# Fitting a minibinder to a beta flower protein

A tryptophan sits in a loop of our target, a 4-fold beta flower domain-containing protein from Chloroflexota. Its broad aromatic ring shares a site with an arginine-rich loop, giving a binder both greasy surface and positive charge to work with.

The target sequence: MKPIYSTNGEWVALIREGHLYDTRGDWIGWLEGRDIYTRDGEYAGFLSHDGRILHERVRRQRPRRPAPPTPPRIRPPSKVPLAPLFAEQPWNLVDVFEEAPEVFKYISDLRPDWEE

The starting design, a 94-residue minibinder: SEEEARNARDDAWVKAVLRALVPDEDRRELERLFMRIVEALRRGDDAQFNRAYAEFMALAGRILAKLPRRDHKEFERILDILGRRVEQADRAAQ

Predicted starting complex, target first:
Amino acid sequence: MKPIYSTNGEWVALIREGHLYDTRGDWIGWLEGRDIYTRDGEYAGFLSHDGRILHERVRRQRPRRPAPPTPPRIRPPSKVPLAPLFAEQPWNLVDVFEEAPEVFKYISDLRPDWEE
Amino acid sequence: SEEEARNARDDAWVKAVLRALVPDEDRRELERLFMRIVEALRRGDDAQFNRAYAEFMALAGRILAKLPRRDHKEFERILDILGRRVEQADRAAQ
């Protein structure tokens, strides 16, 4: 499991086996290589080499991608390592979890598998 | 439509802010390069797109470097609005 941090050092997501989860363990998207897609198959950005999720401010439309089969939810870790000290991203890049987190749709409030 | 209304508000806001933040010469050139990007997408001309995109981004970087730090976020918002318009144009040209 790989924790994902925003530029300010906040733990914001997890990657496991090519899938992206929020910090509660709910599936919110997936990876194709370093490209990140939302549950609806919309391009959200890319995983930078320093472990942030970024996108370009000015870009061409990326084609929608068919979503993979919904993976099972995961149990998130109770603690994560300290975030790296990030350099400010170049001006042409946006940190998605800081500036546009709403592009990731969380699993709805109807999550019966949490009610044991 | 709500999209058309938002685009009109965004266009008016971008125009006003660029006039306030950016010298007229740079503003006119930035606008010219943006229209070349949209034209390239409309025509499906990838070579024109790549050239105009590179020139636009280089100019945007030079503009940003000349702006006081306090104005950087506002200029970045302009770029976000223009970026959404590029995506709209690309989608329409499909």

Binder helices 3 and 4 made most of the initial contacts, facing the target's Trp91 and its loop of Arg57, Val58, Arg59, Arg60 and Gln61. Nothing was measured at the bench: every structure and outcome here is a computed prediction. Each candidate was built on, and compared with, the best design so far, called the baseline.

## 1. A60M

With A60M, predicted binding came out stronger than for the starting design. Binder Ala60, in helix 3, lay against the target's Trp91, and the longer methionine did too. Nearby, binder Leu79 picked up target Val58 and Asn92, while binder Tyr53 lost its hydrogen bonds. The gain may have come from this resettling more than from methionine itself. A60M entered the baseline.

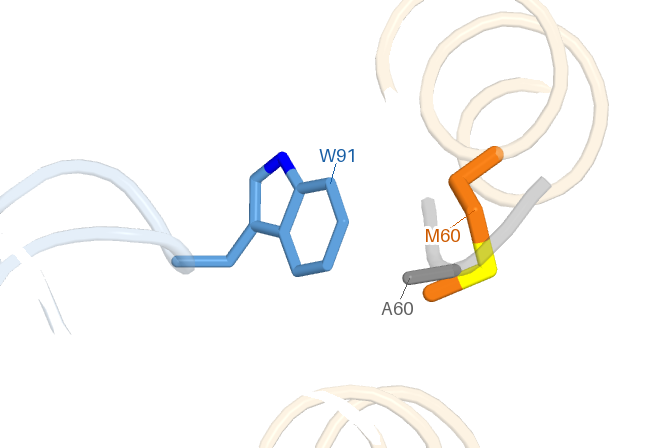
A60M beside target Trp91, with the old side chain in gray, the new one in orange and the target in blue. Only one of the repeated predictions is pictured each time, with dashes for its possible hydrogen bonds; only those that persist from model to model count as bonds in the text.

## 2. E87L

The predicted effect of E87L on binding was favorable. Binder Glu87, in helix 4, had started out paired with target Arg59 but had no steady partner in the current baseline. Leucine rested against target Gln61. Swapping an idle charge for nonpolar packing probably helped, and the change was kept.

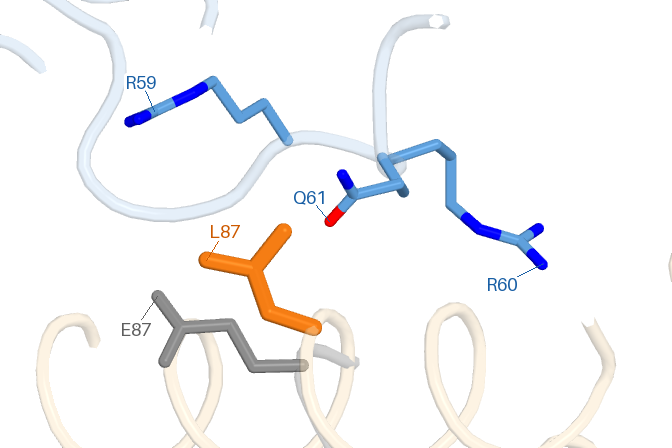
E87L with target Arg59, Arg60 and Gln61.

## 3. R91L

R91L was expected to reduce affinity sharply. Binder Arg91, near the end of helix 4, had leaned on target Gln61. With leucine there, the model could not place the binder reliably. That modest contact hardly explains so large a drop, and the baseline stood.

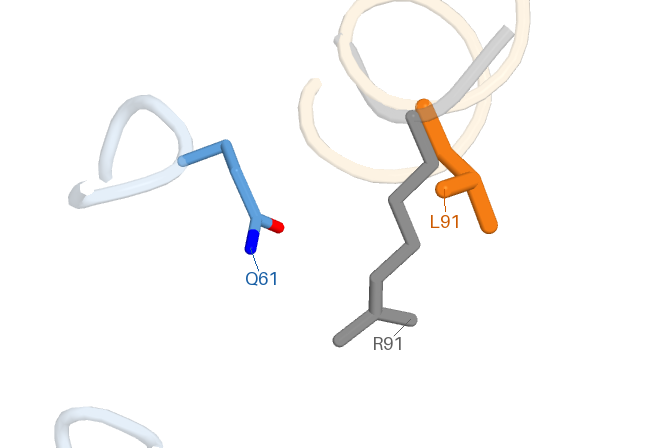
R91L overlaid on the earlier design's pose, beside target Gln61.

## 4. Y53I

With Y53I, modelled binding was far weaker than the baseline's. Binder Tyr53, in helix 3, had covered target Val58, which isoleucine only grazed, and several helix 4 contacts slipped as well. A shorter, branched side chain apparently lacked the ring's reach. Tyrosine stayed.

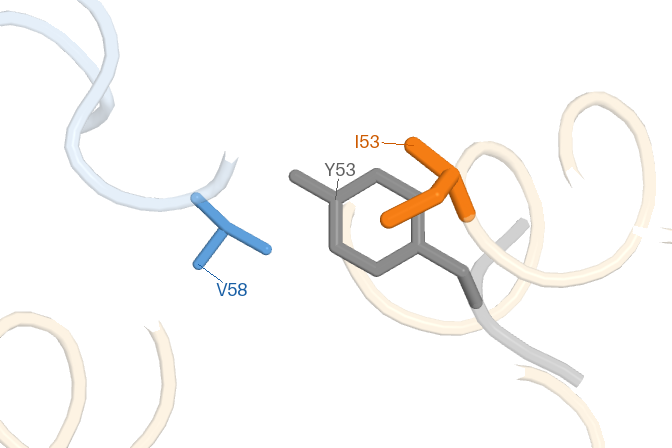
Y53I beside target Val58.

## 5. E76D and L79R

Together, E76D and L79R had a strongly unfavorable predicted effect. In binder helix 4, Glu76 had formed a salt bridge with target Arg57 and touched Trp91, while Leu79 nestled among target Arg57, Val58, Trp91 and Asn92. The candidate had no dependable binding mode and was dropped. Burying a positive charge beside an arginine is a plausible cause, though aspartate's shorter reach could also have contributed.

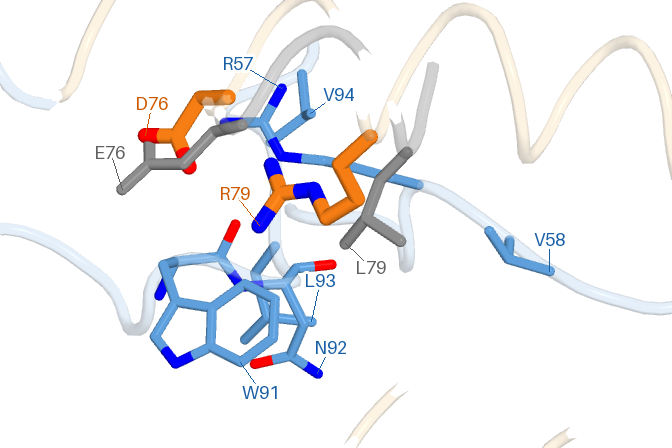
L79R and E76D overlaid on the earlier design's pose, with target Arg57, Val58, Trp91, Asn92, Leu93 and Val94.

## 6. E76N and L87F

Affinity was predicted to fall steeply with E76N and L87F. Asparagine removed the charge that binder Glu76 offered to target Arg57, and phenylalanine added bulk where binder Leu87 met target Gln61. The complex became too uncertain to read new contacts from. Either lost reach or crowding could have been responsible, and neither change was kept.

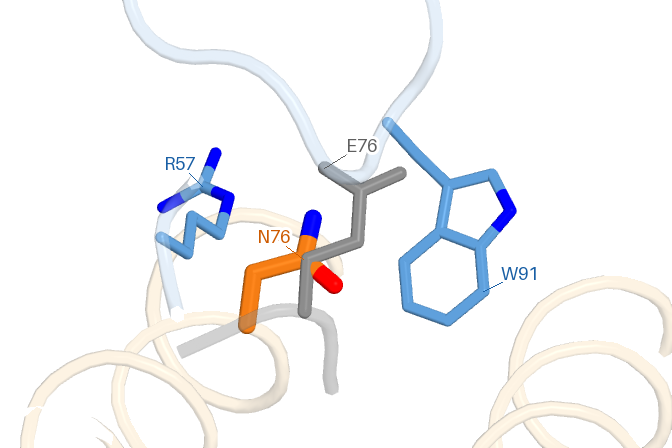
E76N with target Arg57 and Trp91.

## 7. D46Y

With D46Y, computed binding fell far below the baseline. Binder Asp46, in helix 3, had made a salt bridge with target Arg60. Tyrosine is bulky and neutral, and no convincing complex emerged with it. This suggested that Arg60 needed a compact, negative partner here, so aspartate remained.

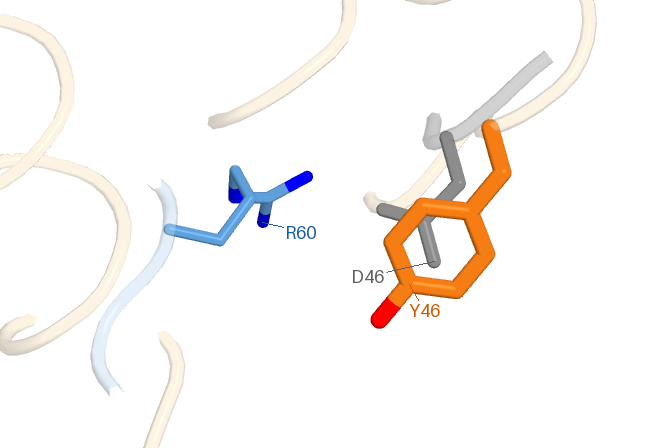
D46Y overlaid on the earlier design's pose, beside target Arg60.

## 8. E76I and D90H

The pairing of E76I and D90H was unfavorable for predicted binding. Binder Ile76 lay against target Arg57 and Trp91 but could not form glutamate's salt bridge. Further along helix 4, binder Asp90 had paired with target Arg60 and hydrogen-bonded to the backbone of Gln61, whereas histidine merely rested on Gln61. Losing these polar links probably hurt, though the cost cannot be divided between the changes. Both were discarded.

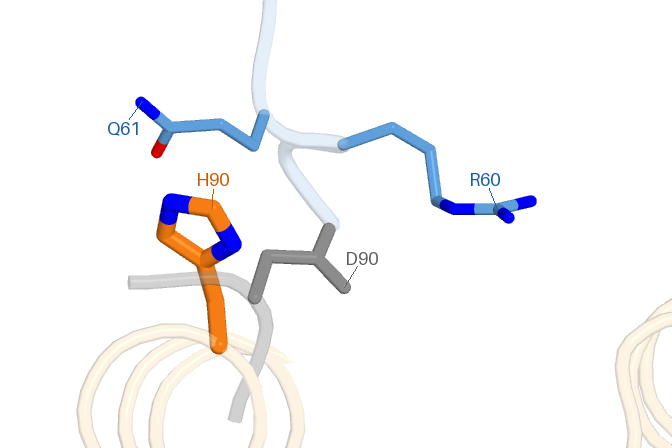
D90H with target Arg60 and Gln61.

## 9. F49Q

F49Q was expected to weaken binding greatly. Binder Phe49, in helix 3, had lain against target Arg60, and with glutamine the binder found no reliable placement. An aromatic face suits both arginine's hydrocarbon stem and its flat, charged tip, while a polar amide likely offers much less. The baseline was unchanged.

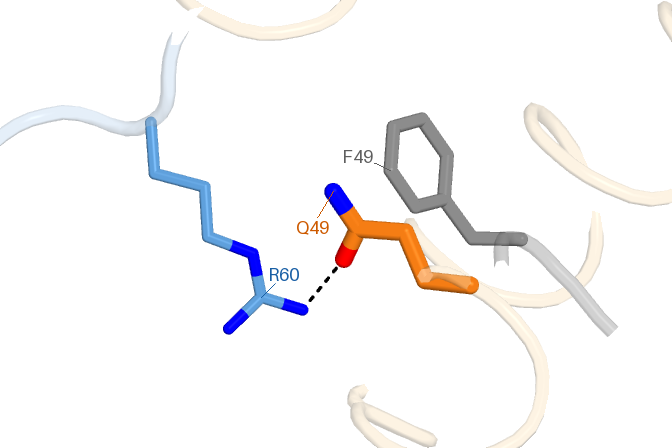
F49Q beside target Arg60.

## 10. L64F and E76Q

With L64F and E76Q, predicted binding came out stronger than the baseline's. At binder position 64, in helix 3, phenylalanine took over leucine's contact with target Trp91. Binder Gln76 gave up the salt bridge to target Arg57 but still lay against it, and it hydrogen-bonded to the backbone of Trp91. Binder Tyr53 also regained its hydrogen bond to the target's Val58 backbone.

Ring-to-ring packing and glutamine's ability to donate a hydrogen bond are both plausible benefits. Neither change was tested alone, and they entered the baseline together.

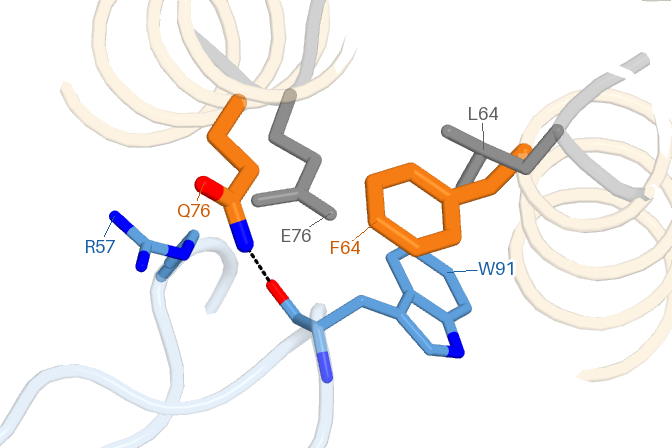
E76Q and L64F with target Arg57 and Trp91.

## 11. F49V

The modelled effect of F49V was unfavorable. Valine at binder position 49 still contacted target Arg60, as phenylalanine had, and the loss was milder than with glutamine on the earlier baseline. Nonpolar character seemed to preserve part of the interaction, with the full ring doing best. Phenylalanine stayed.

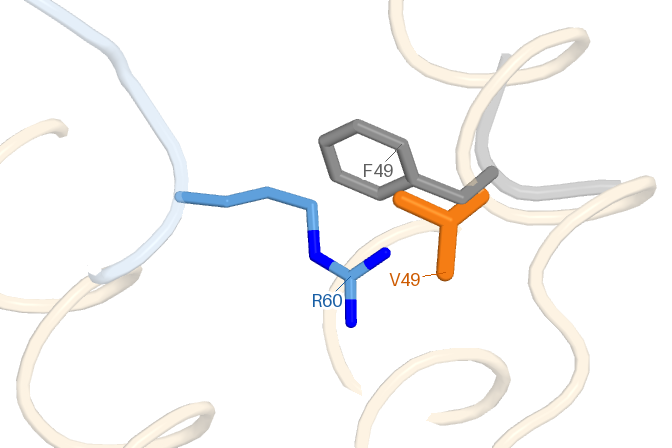
F49V beside target Arg60.

## 12. E31R

With E31R, affinity was expected to stay about the same. Binder position 31, in helix 2, made no lasting contact with the target as either glutamate or arginine, which probably explains why reversing its charge mattered so little. The change was not adopted.

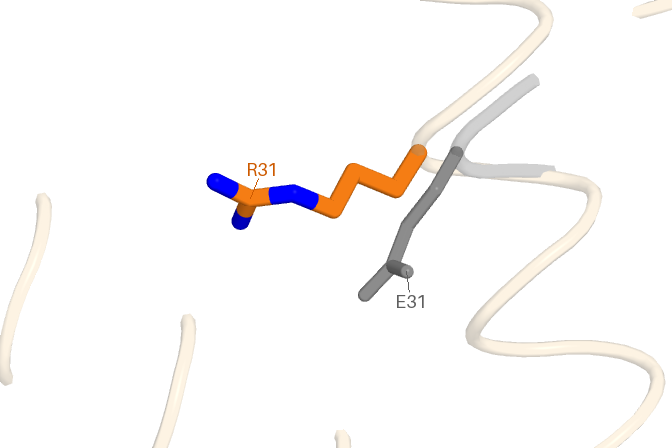
E31R, with no target residue near enough to be drawn.

## 13. L79Q and V86F

With L79Q and V86F, computed binding was far weaker. Glutamine put a polar group where binder Leu79 had sat among target Arg57, Val58, Trp91 and Asn92. Phenylalanine enlarged binder Val86, also in helix 4, which had touched target Val58. No trustworthy complex resulted, and the pair was dropped. Both polar replacements for Leu79 had now fared badly, hinting at a need for hydrophobicity, but each came with a second change.

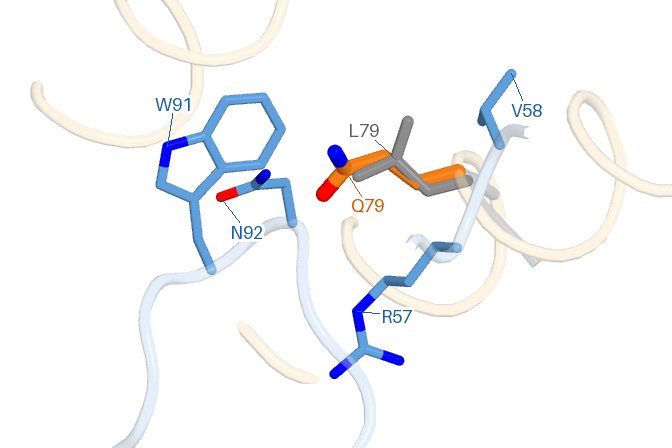
L79Q overlaid on the earlier design's pose, with target Arg57, Val58, Trp91 and Asn92.

## 14. I37M

I37M was roughly neutral for predicted binding. Binder Ile37, in helix 2, had no steady target contact, and methionine just brushed target Val58. So light a touch apparently added little, and isoleucine was retained.

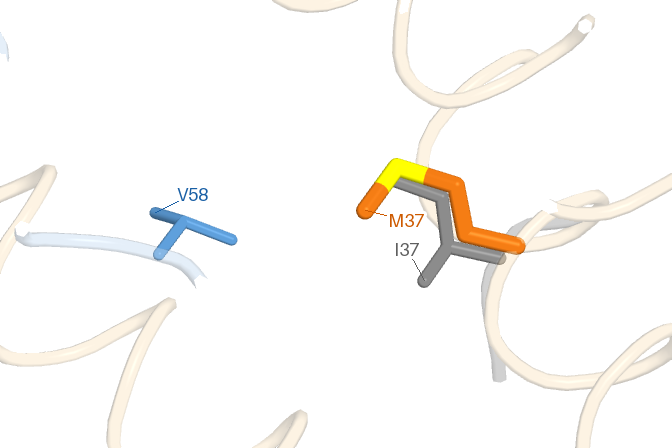
I37M beside target Val58.

## 15. M60A

M60A, which reversed the first change, was expected to increase affinity. Binder Ala60 still met target Trp91, as methionine had, although binder Val86 lost touch with target Val58. The contacts do not explain the gain. One possibility is that methionine was useful beside binder Leu64 but crowded the larger Phe64, one helical turn away. Alanine returned to the baseline.

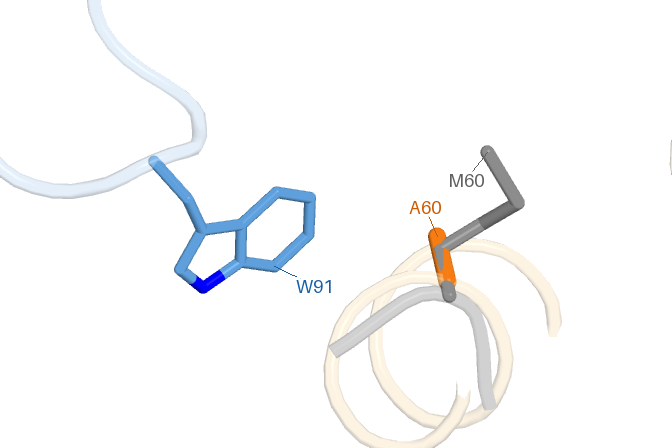
M60A beside target Trp91.

## 16. R91L

With R91L on this newer baseline, predicted binding came out about equal. Binder Arg91 now only skimmed target Gln61, and leucine settled against it. The same change had been very costly in candidate 3, so its effect seemed to depend on the rest of the interface. With no clear gain, arginine stayed.

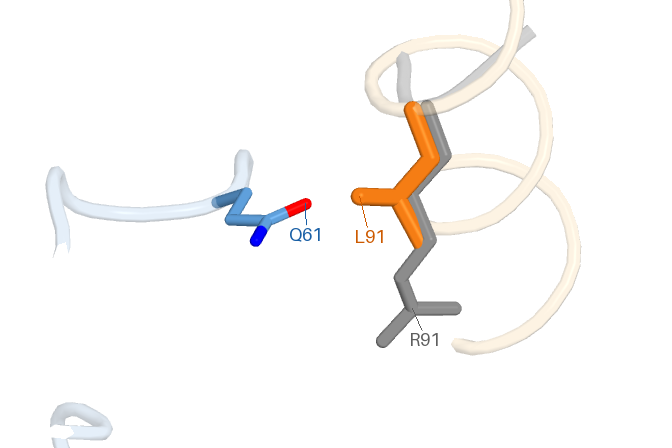
R91L beside target Gln61.

## 17. F64L and D80L

The predicted effect of F64L and D80L was strongly unfavorable, leaving no credible binding mode. The first change took binder Phe64's ring away from target Trp91. The second removed binder Asp80, in helix 4, which formed a salt bridge with target Arg57 despite sitting near the like-charged target Glu99. Earlier designs had tolerated Leu64, so suspicion falls on the lost aspartate, although the pair was not separated. Neither was kept.

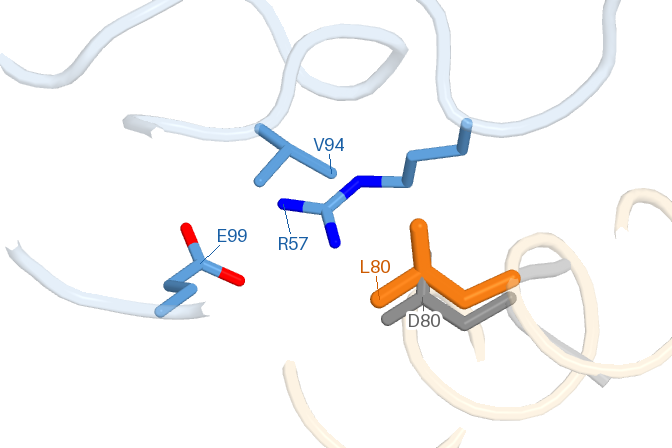
D80L overlaid on the earlier design's pose, with target Arg57, Val94 and Glu99.

## The resulting design

The best design overall was candidate 15: SEEEARNARDDAWVKAVLRALVPDEDRRELERLFMRIVEALRRGDDAQFNRAYAEFMALAGRIFAKLPRRDHKEFQRILDILGRRVLQADRAAQ

It differed from the start by L64F, E76Q and E87L. Its predicted binding was far stronger, and its interface was modelled with confidence.

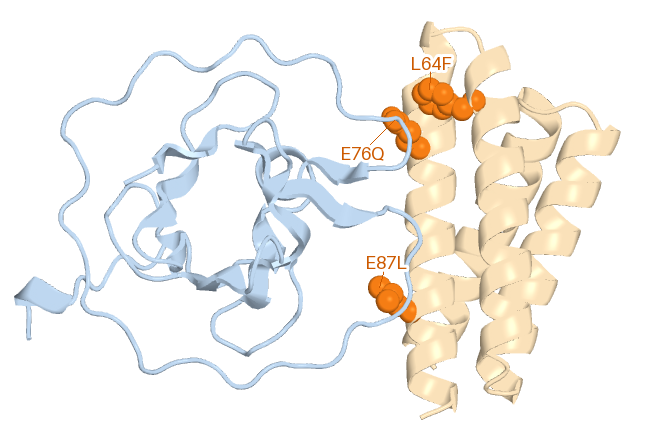
The final complex, with the target in pale blue, the binder in pale orange and side chains that differ from the start as orange spheres.

## What this target wants

Around the target's Trp91, the predictions favor a nonpolar cradle of binder Met57, Ala60, Phe64 and Leu79, with Gln76 hydrogen-bonding to the tryptophan's backbone. Size is best judged in context, since alanine was preferred at position 60 once Phe64 and Gln76 were present.

Along the target's arginine-rich loop, they favor acids alongside packing side chains. Binder Asp46 and Asp90 paired with target Arg60, and binder Asp80 with target Arg57. Aromatic rings suited binder positions 49 and 53, against target Arg60 and Val58 respectively, while binder Leu87 lay along target Arg59 to Gln61. Binder Arg69 added a salt bridge to target Glu88, though it was never varied.

The predictions argue against replacing Asp46 or shrinking the rings at 49 and 53. Less firmly, because these changes came in pairs, they also disfavor removing the acids at 80 and 90, shortening the side chain at 76, making 79 polar, or adding bulk at 86 and 87.